# Redesigning an antibody Fv against a cytochrome c5 family protein

Target, a cytochrome c5 family protein from Cellvibrio: MLKLSSAALLALVFASGVTVADDAAIDAKYQKSCKLCHDGGLMGAPKTGDVAAWAPRLEKGNEVLLKHIKEGFNAMPPKGTCADCTDEEFLKLVEKMSK

Starting design, an antibody Fv with heavy and light chains: VH: QVQLQQSGAELAKPGASVNLSCKASGYTFEDSLMHWVKQRPGQGLEWIGYIMPRNGYTSYNQQFKDKATLTADKSSSTAYMQLSRLTYEDSSVYYCARHSIDSENNDSLIPVWGTGTTVTVSS VL: DVLMTQIPLSLPVSLGDQASISCRSSQNLVTEDGITVLEWYLQKPGQSPKLLIYKASVRFSGVPDRFSGSGSGTDFTLKISRVEAEDLGVYYCFQLLFIPLTFGSGTKLEIK

Folding the sequences together gives this model.
Amino acid sequence: MLKLSSAALLALVFASGVTVADDAAIDAKYQKSCKLCHDGGLMGAPKTGDVAAWAPRLEKGNEVLLKHIKEGFNAMPPKGTCADCTDEEFLKLVEKMSK
Amino acid sequence: QVQLQQSGAELAKPGASVNLSCKASGYTFEDSLMHWVKQRPGQGLEWIGYIMPRNGYTSYNQQFKDKATLTADKSSSTAYMQLSRLTYEDSSVYYCARHSIDSENNDSLIPVWGTGTTVTVSS
Amino acid sequence: DVLMTQIPLSLPVSLGDQASISCRSSQNLVTEDGITVLEWYLQKPGQSPKLLIYKASVRFSGVPDRFSGSGSGTDFTLKISRVEAEDLGVYYCFQLLFIPLTFGSGTKLEIK
């Protein structure tokens, strides 16, 4: 019975490690592909962390957001230069930038 | 202080290629877009494209897609533009310009331009 | 491509006059969150372009207050309340919302 806590601790560490790896991967893609335009709002890009700037874009819904990201929109390049991003990763990037 | 030092004047024959350089100082090179702009003698300004130094992504005005090639070398903080298959219409002054953020107002603007490189295409 | 039309192409003035330069865009330059993505530049003879105004109406640091920008959407105006000799040159508007980025054709401010 007391040995069960050691196994549970290992499972928690493993789960925490997976969560940290996912966040790090999204952050790396942000730094490589999104940061140059979205940190400062270049060419009309909504700024990362600017909730008011993102609000009208988020109101269009995820389907419209994904279409614009993948095809490009205004000065935003197709896929935001992230050729290997999945739809799920694009939505996680939007969540990161919009909060 | 932020500076963009452009390479010296180029004389070239039709059909040749030239490489123009734009050396950046006073900021972290990979943290800003670099634009390139053409100005023919006595004429207005034409946007050629930009490069994202961090990942090498380039965006071109379609008119220049087969004329200009933009690259960046992070280790030397230098942006490059190669102009290929030169014609007389390529005789111009070429500017680089840094797309930056005014941290005081968080505003996007292009305040710093290089002094320009003159390219002359002559037989 | 977004067409940027400037009028007039040439604007002869006397020193001390008020000058007004118009720029019209073929597309709306206002973002969904209300930012106007238009800049004004002055290029003096033999020099690089210098930023005067960004976001249509915000003066860049060090630009004299006799320069003012106005407009939204598709119609923009640069005004100089009292022209000085150092203001002579070619003025360009520049839209940065749509690729390709495009300049207006220029307005040459010159002495009568």

The site combines a greasy patch (Leu36, Leu42, Met43), a rim of positive charge (Lys32, Lys47, Arg57, Lys60) and loops around Asn74 to Pro78 and Thr81. Binder residues are marked heavy or light, and each chain is numbered sequentially. Heavy residues 31 to 33, 50 to 57 and 99 to 108 lie in CDR-H1, H2 and H3. Light residues 31 to 37, 55 and 96 to 101 lie in CDR-L1, L2 and L3.

Structures and binding effects alike are computed with a model; nothing here is measured.

## Heavy Tyr50 to Arg, light Asp33 to Val, light Leu97 to Gly

Problem: In the starting design, heavy Tyr50 rests on target Met43. Light Asp33 touches Ala53 and forms a salt bridge with Arg57. Light Leu97 touches Asn74 and shares a backbone hydrogen bond with Ala75. So if I introduce all three changes, does predicted binding go down?

Solution: Yes, it drops sharply. The modelled complex is too uncertain to read new contacts. Losing the negative charge opposite Arg57 probably hurts, but the three changes can't be separated. The starting design remains the working design.

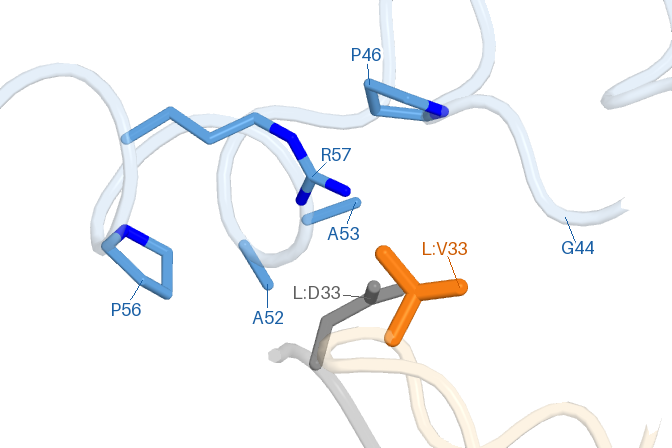
Light Asp33 to Val, old side chain gray and new one orange, with target Gly44, Pro46, Ala52, Ala53, Pro56 and Arg57 in blue. Throughout, dashed lines are the polar contacts of just the one model drawn; the text follows the consensus of the predictions, so the two can differ.

## Heavy Asp31 to Tyr, heavy Met52 to Ser, heavy Asn106 to Tyr

Problem: Heavy Asp31 only grazes target Leu36, while heavy Met52 sits firmly against it. Heavy Asn106 uses its backbone to hydrogen-bond Lys47. Is this mutant predicted to strengthen or weaken binding to the target?

Solution: Predicted to weaken it. Tyr31 still only grazes Leu36, Tyr106 keeps the backbone bond, and heavy Arg54 now touches Leu36. Ser52 has slight contact there; a small polar side chain probably covers a greasy residue less well. The working design is unchanged.

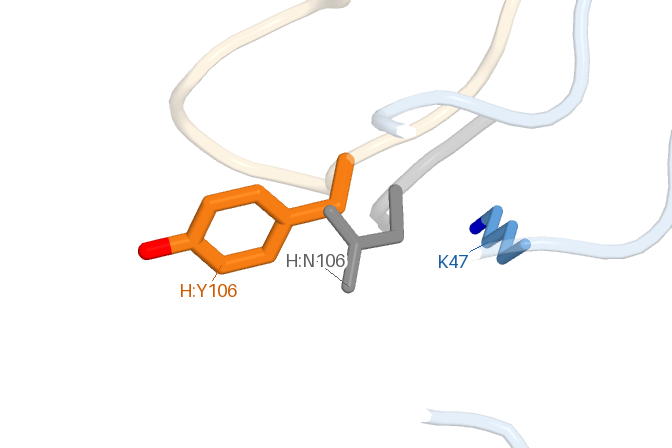
Heavy Asn106 to Tyr, with target Lys47.

## Heavy Leu33 to Phe, heavy Arg54 to Lys, light Leu96 to Glu

Problem: Heavy Leu33 nestles against target Leu36 and Leu42, heavy Arg54 lies along Lys32, and light Leu96 lightly brushes Met43 and Ala75. With respect to the target, is this mutant predicted to bind more tightly than the working design?

Solution: No; predicted binding is weaker. Phe33 reaches Leu36, Cys37, Leu42 and Met43, and Glu96 touches Met43 and hydrogen-bonds its backbone. Lys54 makes only slight contacts. Meanwhile light Val37 loses Met43 and light Leu97 loses Asn74, which may outweigh the gains. None of the changes is kept.

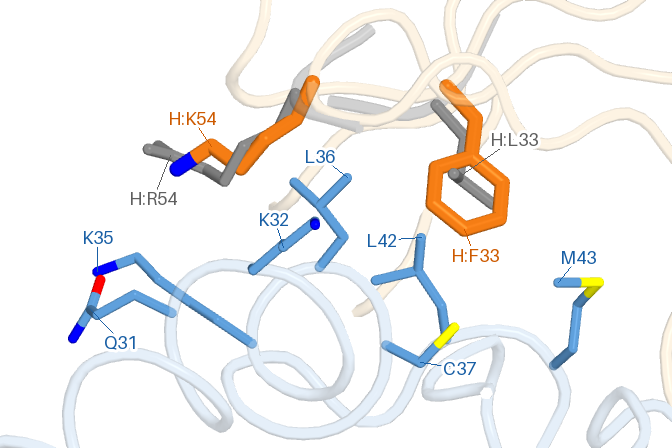
Heavy Leu33 to Phe and heavy Arg54 to Lys, with target Gln31, Lys32, Lys35, Leu36, Cys37, Leu42 and Met43.

## Heavy Arg54 to Lys, heavy Ser108 to Leu, light Glu32 to Thr

Problem: Heavy Arg54 touches target Lys32 and heavy Ser108 touches Leu42. Light Glu32 lies against Pro56 and Arg57, with salt bridges to Arg57 and Lys60. So if I introduce these changes, does predicted binding go down?

Solution: Yes, by a large margin. Lys54 and Leu108 keep their predecessors' contacts, but Thr32 keeps only Pro56. Losing a negative charge between two positive residues is the likeliest cost, though the changes aren't isolated. The working design stands.

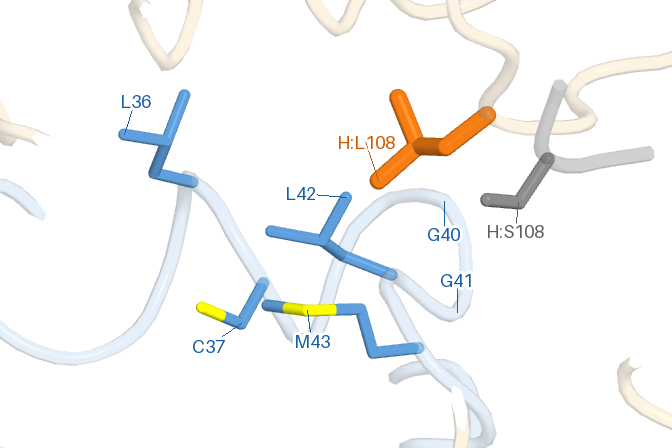
Heavy Ser108 to Leu, with target Leu36, Cys37, Gly40, Gly41, Leu42 and Met43.

## Heavy Ser100 to Gly

Problem: Heavy Ser100 has no steady contact with the target. Is the Ser100 to Gly variant predicted to strengthen or weaken binding?

Solution: Predicted to strengthen it. Gly100 makes no steady contact either. Nearby, heavy Ser108 gains a backbone-to-backbone hydrogen bond with target Gly40, while heavy His99 loses Met43. Glycine is small and flexible, so the loop may settle differently. This change is carried forward into the working design.

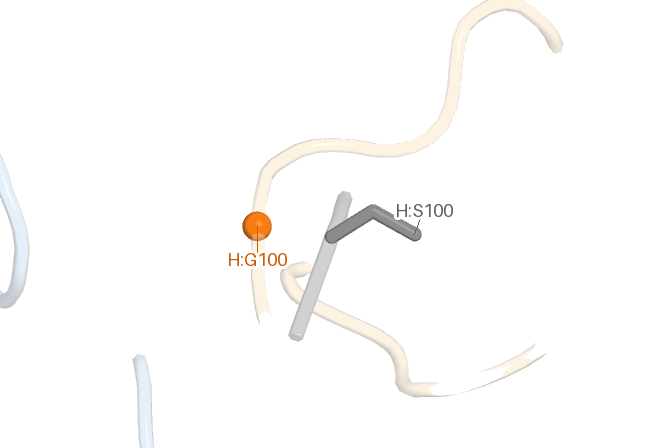
Heavy Ser100 to Gly, with no target residue close enough to be drawn.

## Heavy Ser32 to Ala, heavy Arg54 to Val, light Ile99 to Met

Problem: Heavy Ser32 grazes target Leu36. Heavy Arg54 touches Lys32 and its side chain hydrogen-bonds the backbone of Gln31. Light Ile99 covers Ala75. Is this mutant predicted to bind more tightly than the working design?

Solution: Yes, it is predicted to bind more tightly. Ala32 and Met99 keep the old contacts, Val54 only skims Gln31, Lys32 and Leu36, and heavy His99 regains Met43. Removing a positive charge beside Lys32 may ease repulsion, but credit belongs to the group. All three changes are carried forward.

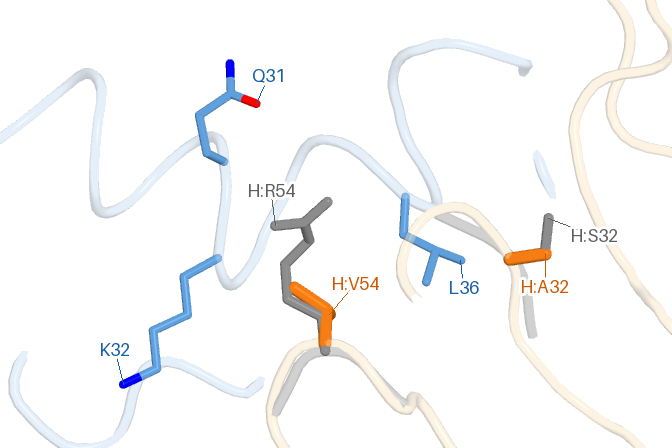
Heavy Arg54 to Val and heavy Ser32 to Ala, with target Gln31, Lys32 and Leu36.

## Heavy Tyr57 to His

Problem: Heavy Tyr57 lies against target Pro77 and Thr81. So if I introduce Tyr57 to His, does predicted binding go down?

Solution: No, it holds steady. His57 touches the same two residues, and another aromatic ring probably does much the same job. The change is not kept.

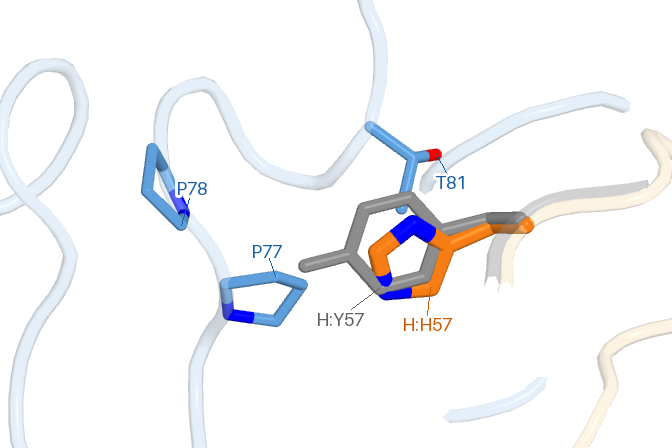
Heavy Tyr57 to His, with target Pro77, Pro78 and Thr81.

## Heavy Tyr50 to Ile, heavy Asn55 to Thr, light Leu97 to Met

Problem: Heavy Tyr50 covers target Met43. Heavy Asn55 touches Lys32, and its side chain hydrogen-bonds both that residue's backbone and Thr81. Light Leu97 touches Asn74 and has its backbone bond with Ala75. Is this mutant predicted to strengthen or weaken binding?

Solution: Predicted to weaken it. Ile50 only skims Met43, though light Met99 now touches it. Met97 keeps the backbone bond but loses Asn74. Thr55 still touches Lys32 without either hydrogen bond, a plausible part of the loss. The working design stays as it was.

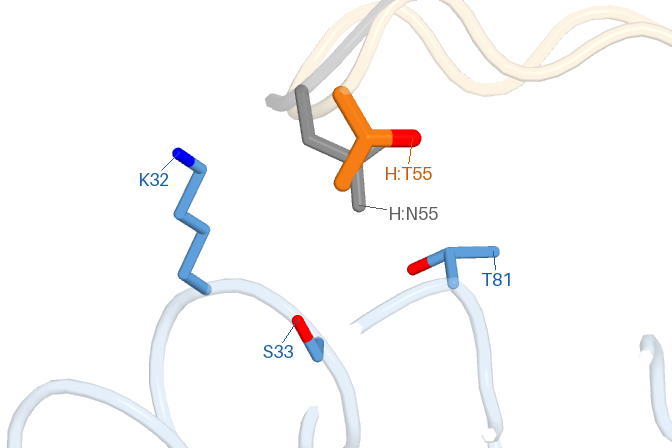
Heavy Asn55 to Thr, with target Lys32, Ser33 and Thr81.

## Heavy Asp31 to Leu

Problem: Heavy Asp31 makes only slight contact with target Leu36. Is the Asp31 to Leu variant predicted to bind more tightly than the working design?

Solution: No, predicted binding is essentially unchanged. Leu31 touches Lys35 instead, heavy Val54 gains Lys32 and light Leu96 gains Met43, while heavy His99 loses Met43. These shifts may simply offset one another. The change is set aside.

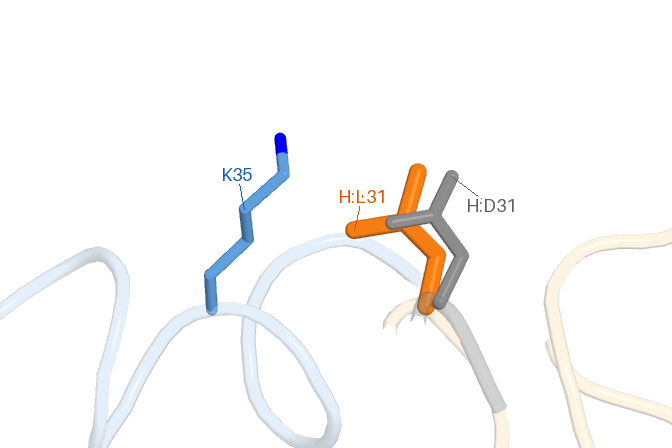
Heavy Asp31 to Leu, with target Lys35.

## Heavy Leu33 to Phe, heavy Tyr57 to Arg, heavy Asp107 to Gly

Problem: Heavy Leu33 sits on target Leu36 and Leu42, heavy Tyr57 on Pro77 and Thr81, and heavy Asp107 forms a salt bridge with Lys47. So if I introduce these changes, does predicted binding go down?

Solution: Yes, it falls steeply. Phe33 adds Cys37 and Met43, but Arg57 keeps only Thr81 and Gly107 merely grazes Gly40. Heavy Tyr50 loses Met43, Met52 loses Thr81, and Asn106 loses its backbone bond to Lys47. Removing the negative charge facing Lys47 is a likely contributor. Nothing is kept.

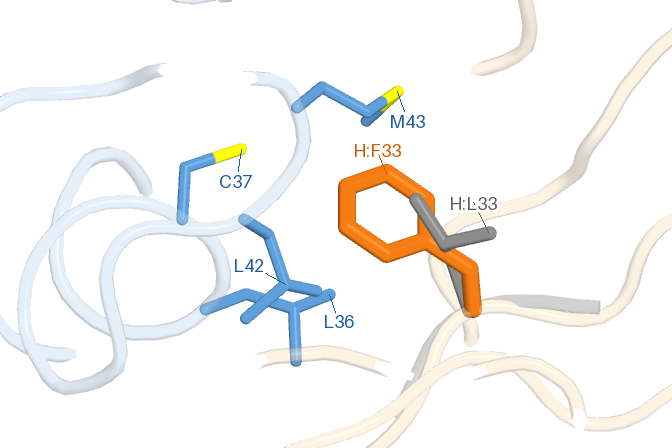
Heavy Leu33 to Phe, with target Leu36, Cys37, Leu42 and Met43.

## Heavy Val54 to Trp

Problem: Heavy Val54 lightly touches target Gln31, Lys32 and Leu36. Is the Val54 to Trp variant predicted to strengthen or weaken binding?

Solution: Predicted to weaken it. The Trp54 side chain touches Lys32 and hydrogen-bonds its backbone, and light Leu96 gains Met43. However, heavy Asn55 loses both its contact and its hydrogen bond at Lys32. The bulky ring probably crowds out this neighbor. Val54 stays.

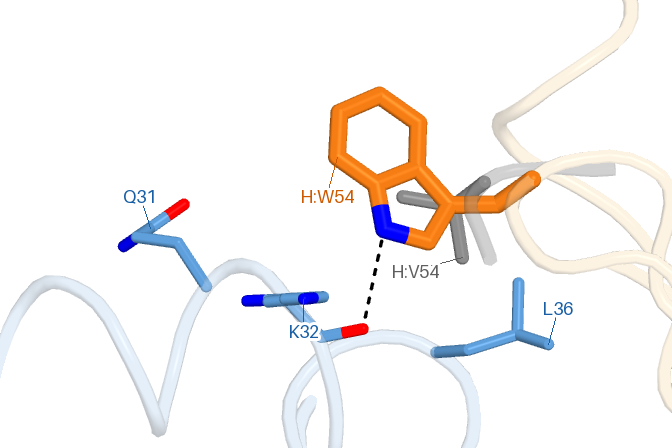
Heavy Val54 to Trp, with target Gln31, Lys32 and Leu36.

## Light Leu96 to Tyr

Problem: Light Leu96 brushes target Met43 and Ala75. Is the Leu96 to Tyr variant predicted to bind more tightly than the working design?

Solution: No; predicted binding is weaker. Yet Tyr96 sits more firmly on Met43, light Glu32 gains contact with Arg57, and light Lys55 no longer crowds the like-charged Lys47. The contacts don't explain the loss. Leu96 stays.

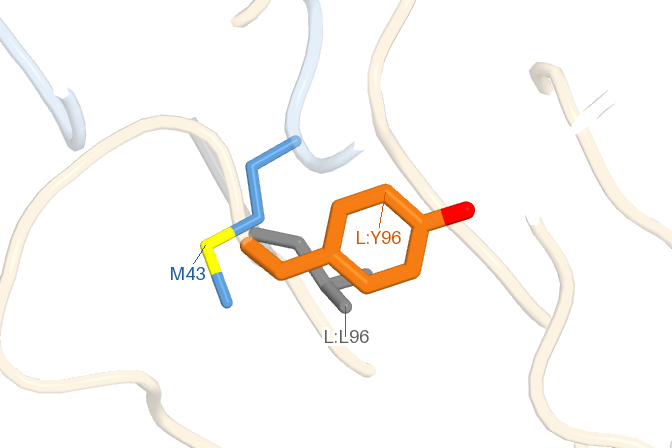
Light Leu96 to Tyr, with target Met43.

## Heavy Asn106 to Tyr

Problem: Heavy Asn106 hydrogen-bonds target Lys47 through its backbone. So if I introduce Asn106 to Tyr alone, does predicted binding go down?

Solution: No, it holds steady. Tyr106 keeps the bond, presumably because the backbone, not the side chain, makes it. The working design keeps Asn106.

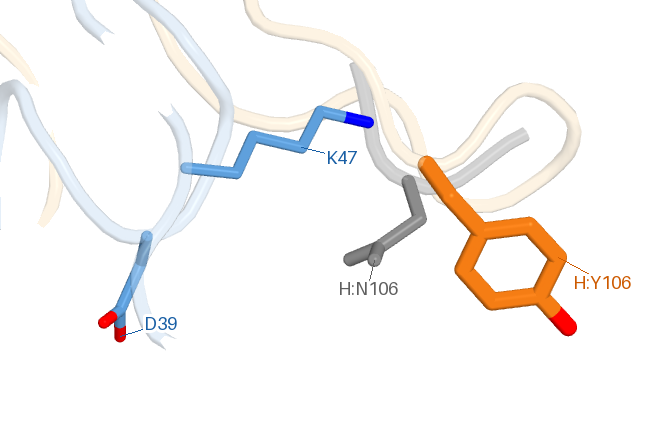
Heavy Asn106 to Tyr, with target Asp39 and Lys47.

## Light Phe98 to Ile

Problem: Light Phe98 rests on target Asn74. Is the Phe98 to Ile variant predicted to strengthen or weaken binding?

Solution: Neither; predicted binding stays about the same. Ile98 only skims Asn74, but light Leu96 gains Met43, which may compensate. Phe98 stays.

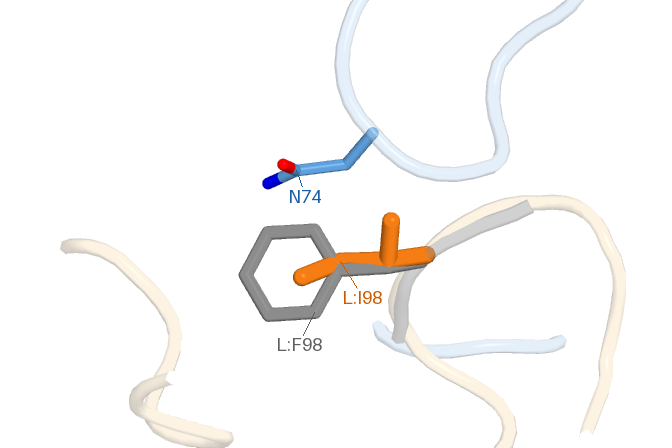
Light Phe98 to Ile, with target Asn74.

## Heavy Tyr50 to Phe, heavy Val54 to Leu, light Leu97 to Ala

Problem: Heavy Tyr50 covers target Met43, heavy Val54 skims Gln31, Lys32 and Leu36, and light Leu97 touches Asn74 beside its backbone bond to Ala75. Is this mutant predicted to bind more tightly than the working design?

Solution: No; predicted binding is weaker. Phe50 keeps Met43, Leu54 touches Lys32, light Val37 gains Gly44 and light Leu96 gains Met43. Ala97 keeps the backbone bond but loses Asn74, perhaps because it is too small, though its share of the loss is unknown. No change is adopted.

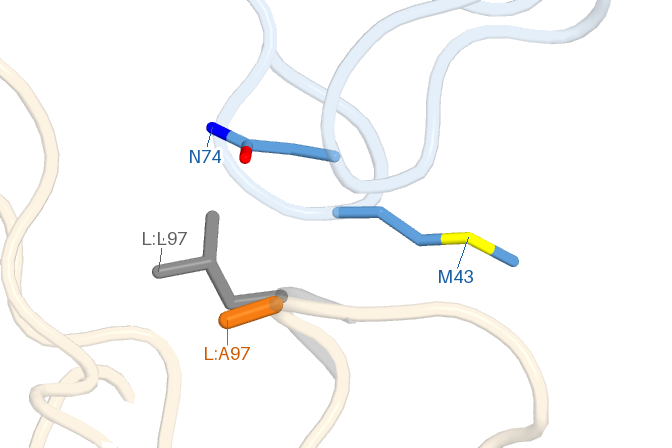
Light Leu97 to Ala, with target Met43 and Asn74.

## Heavy Ser108 to Leu, light Glu32 to Asp, light Phe98 to Lys

Problem: Heavy Ser108 touches target Gly40 and Leu42 and has a backbone-to-backbone hydrogen bond with Gly40. Light Glu32 touches Pro56 and bridges to Arg57 and Lys60. Light Phe98 rests on Asn74. So if I introduce these changes, does predicted binding go down?

Solution: Yes, it drops. Leu108 adds Gly41 but loses the hydrogen bond, and Lys98 only grazes Asn74 and Ala75. Light Leu96 gains Met43, heavy Tyr50 loses it, and heavy Ile101 loses Asp39 and Gly40. Asp32 keeps Pro56 and Lys60 but not the Arg57 bridge, perhaps because its side chain is shorter. The working design holds.

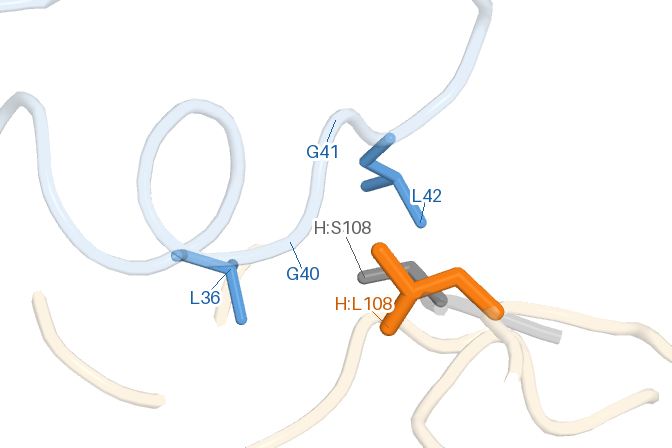
Heavy Ser108 to Leu, with target Leu36, Gly40, Gly41 and Leu42.

## Heavy Asp107 to Asn, light Thr31 to Asn, light Leu101 to Ala

Problem: Heavy Asp107 forms a salt bridge with target Lys47, light Thr31 touches Gly44, and light Leu101 covers Met43. Is this mutant predicted to strengthen or weaken binding?

Solution: Predicted to weaken it. Asn107 hydrogen-bonds Lys47, and the Asn31 side chain hydrogen-bonds the backbone of Gly44. Light Leu96 gains Met43, while light Glu32 trades Pro56 for Phe73. Ala101 has no steady contact, so lost greasy cover may contribute. The changes are dropped.

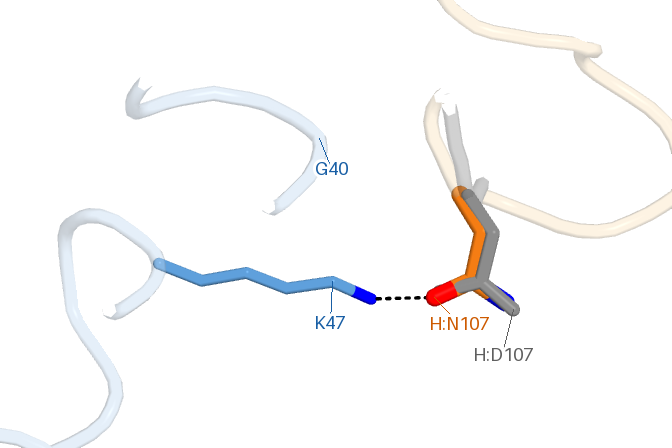
Heavy Asp107 to Asn, with target Gly40 and Lys47.

## Heavy Leu33 to Met, light Asp33 to Glu, light Met99 to Asn

Problem: Heavy Leu33 sits on target Leu36 and Leu42. Light Asp33 touches Ala53 and bridges to Arg57, and light Met99 covers Ala75. Is this mutant predicted to bind more tightly than the working design?

Solution: No; predicted binding is weaker. Met33 adds Met43, Glu33 keeps both of Asp33's contacts, and heavy Val54 gains Lys32. But light Glu32 loses Pro56 and its Arg57 bridge, and Asn99 makes no steady contact. Trading a greasy side chain for a polar one there may hurt. The working design is unchanged.

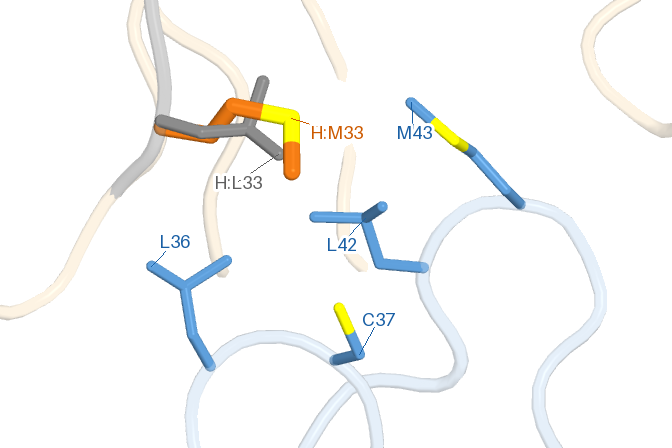
Heavy Leu33 to Met, with target Leu36, Cys37, Leu42 and Met43.

## The final design

The best design overall carries heavy Ser100 to Gly, heavy Ser32 to Ala, heavy Arg54 to Val and light Ile99 to Met. Its predicted binding is far better than the starting design's.

Final design: VH: QVQLQQSGAELAKPGASVNLSCKASGYTFEDALMHWVKQRPGQGLEWIGYIMPVNGYTSYNQQFKDKATLTADKSSSTAYMQLSRLTYEDSSVYYCARHGIDSENNDSLIPVWGTGTTVTVSS VL: DVLMTQIPLSLPVSLGDQASISCRSSQNLVTEDGITVLEWYLQKPGQSPKLLIYKASVRFSGVPDRFSGSGSGTDFTLKISRVEAEDLGVYYCFQLLFMPLTFGSGTKLEIK

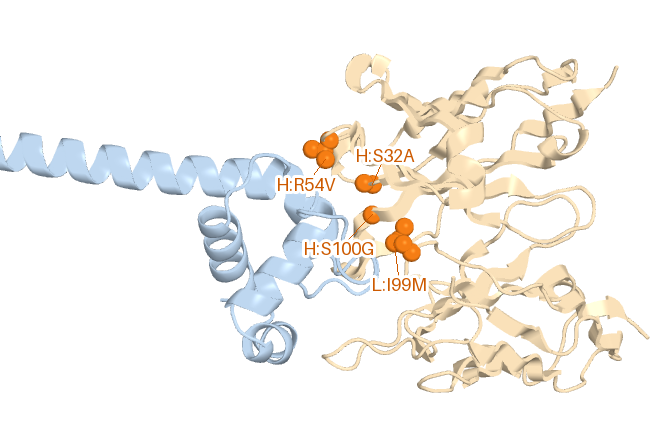
The whole final complex, target pale blue and binder pale orange, with the side chains that differ from the start as orange spheres.

## What this target wants from a binder

The predictions favor greasy or aromatic side chains over Leu36, Leu42 and Met43: heavy Leu33, Tyr50 and Met52, with light Val37 and Leu101. Extra reach is no guarantee, since larger replacements at heavy 33 appear only in weaker mutants, always alongside other changes.

They also favor negative charge opposite the positive rim: light Glu32 and Asp33 facing Arg57 and Lys60, and heavy Asp107 facing Lys47. Every mutant that neutralizes one of these acids is predicted to be weaker, though never with that change alone.

Near Lys32, keep heavy Asn55 for its hydrogen bonds and a small neutral residue at heavy 54. Trp at 54 is predicted to hurt on its own; Lys and Leu there appear only in weaker groups. Gly at heavy 100 helps by itself in the model, for reasons the contacts leave open.

On the light chain, keep Leu96, since Tyr alone is predicted to weaken binding, and keep greasy residues at 97 and 99 beside Asn74 and Ala75. There is more freedom at heavy 31, 57 and 106 and light 98, where Leu, His, Tyr and Ile respectively leave predicted binding about level. That freedom may not extend to a positive charge at heavy 57 or light 98, which appears only in weaker groups.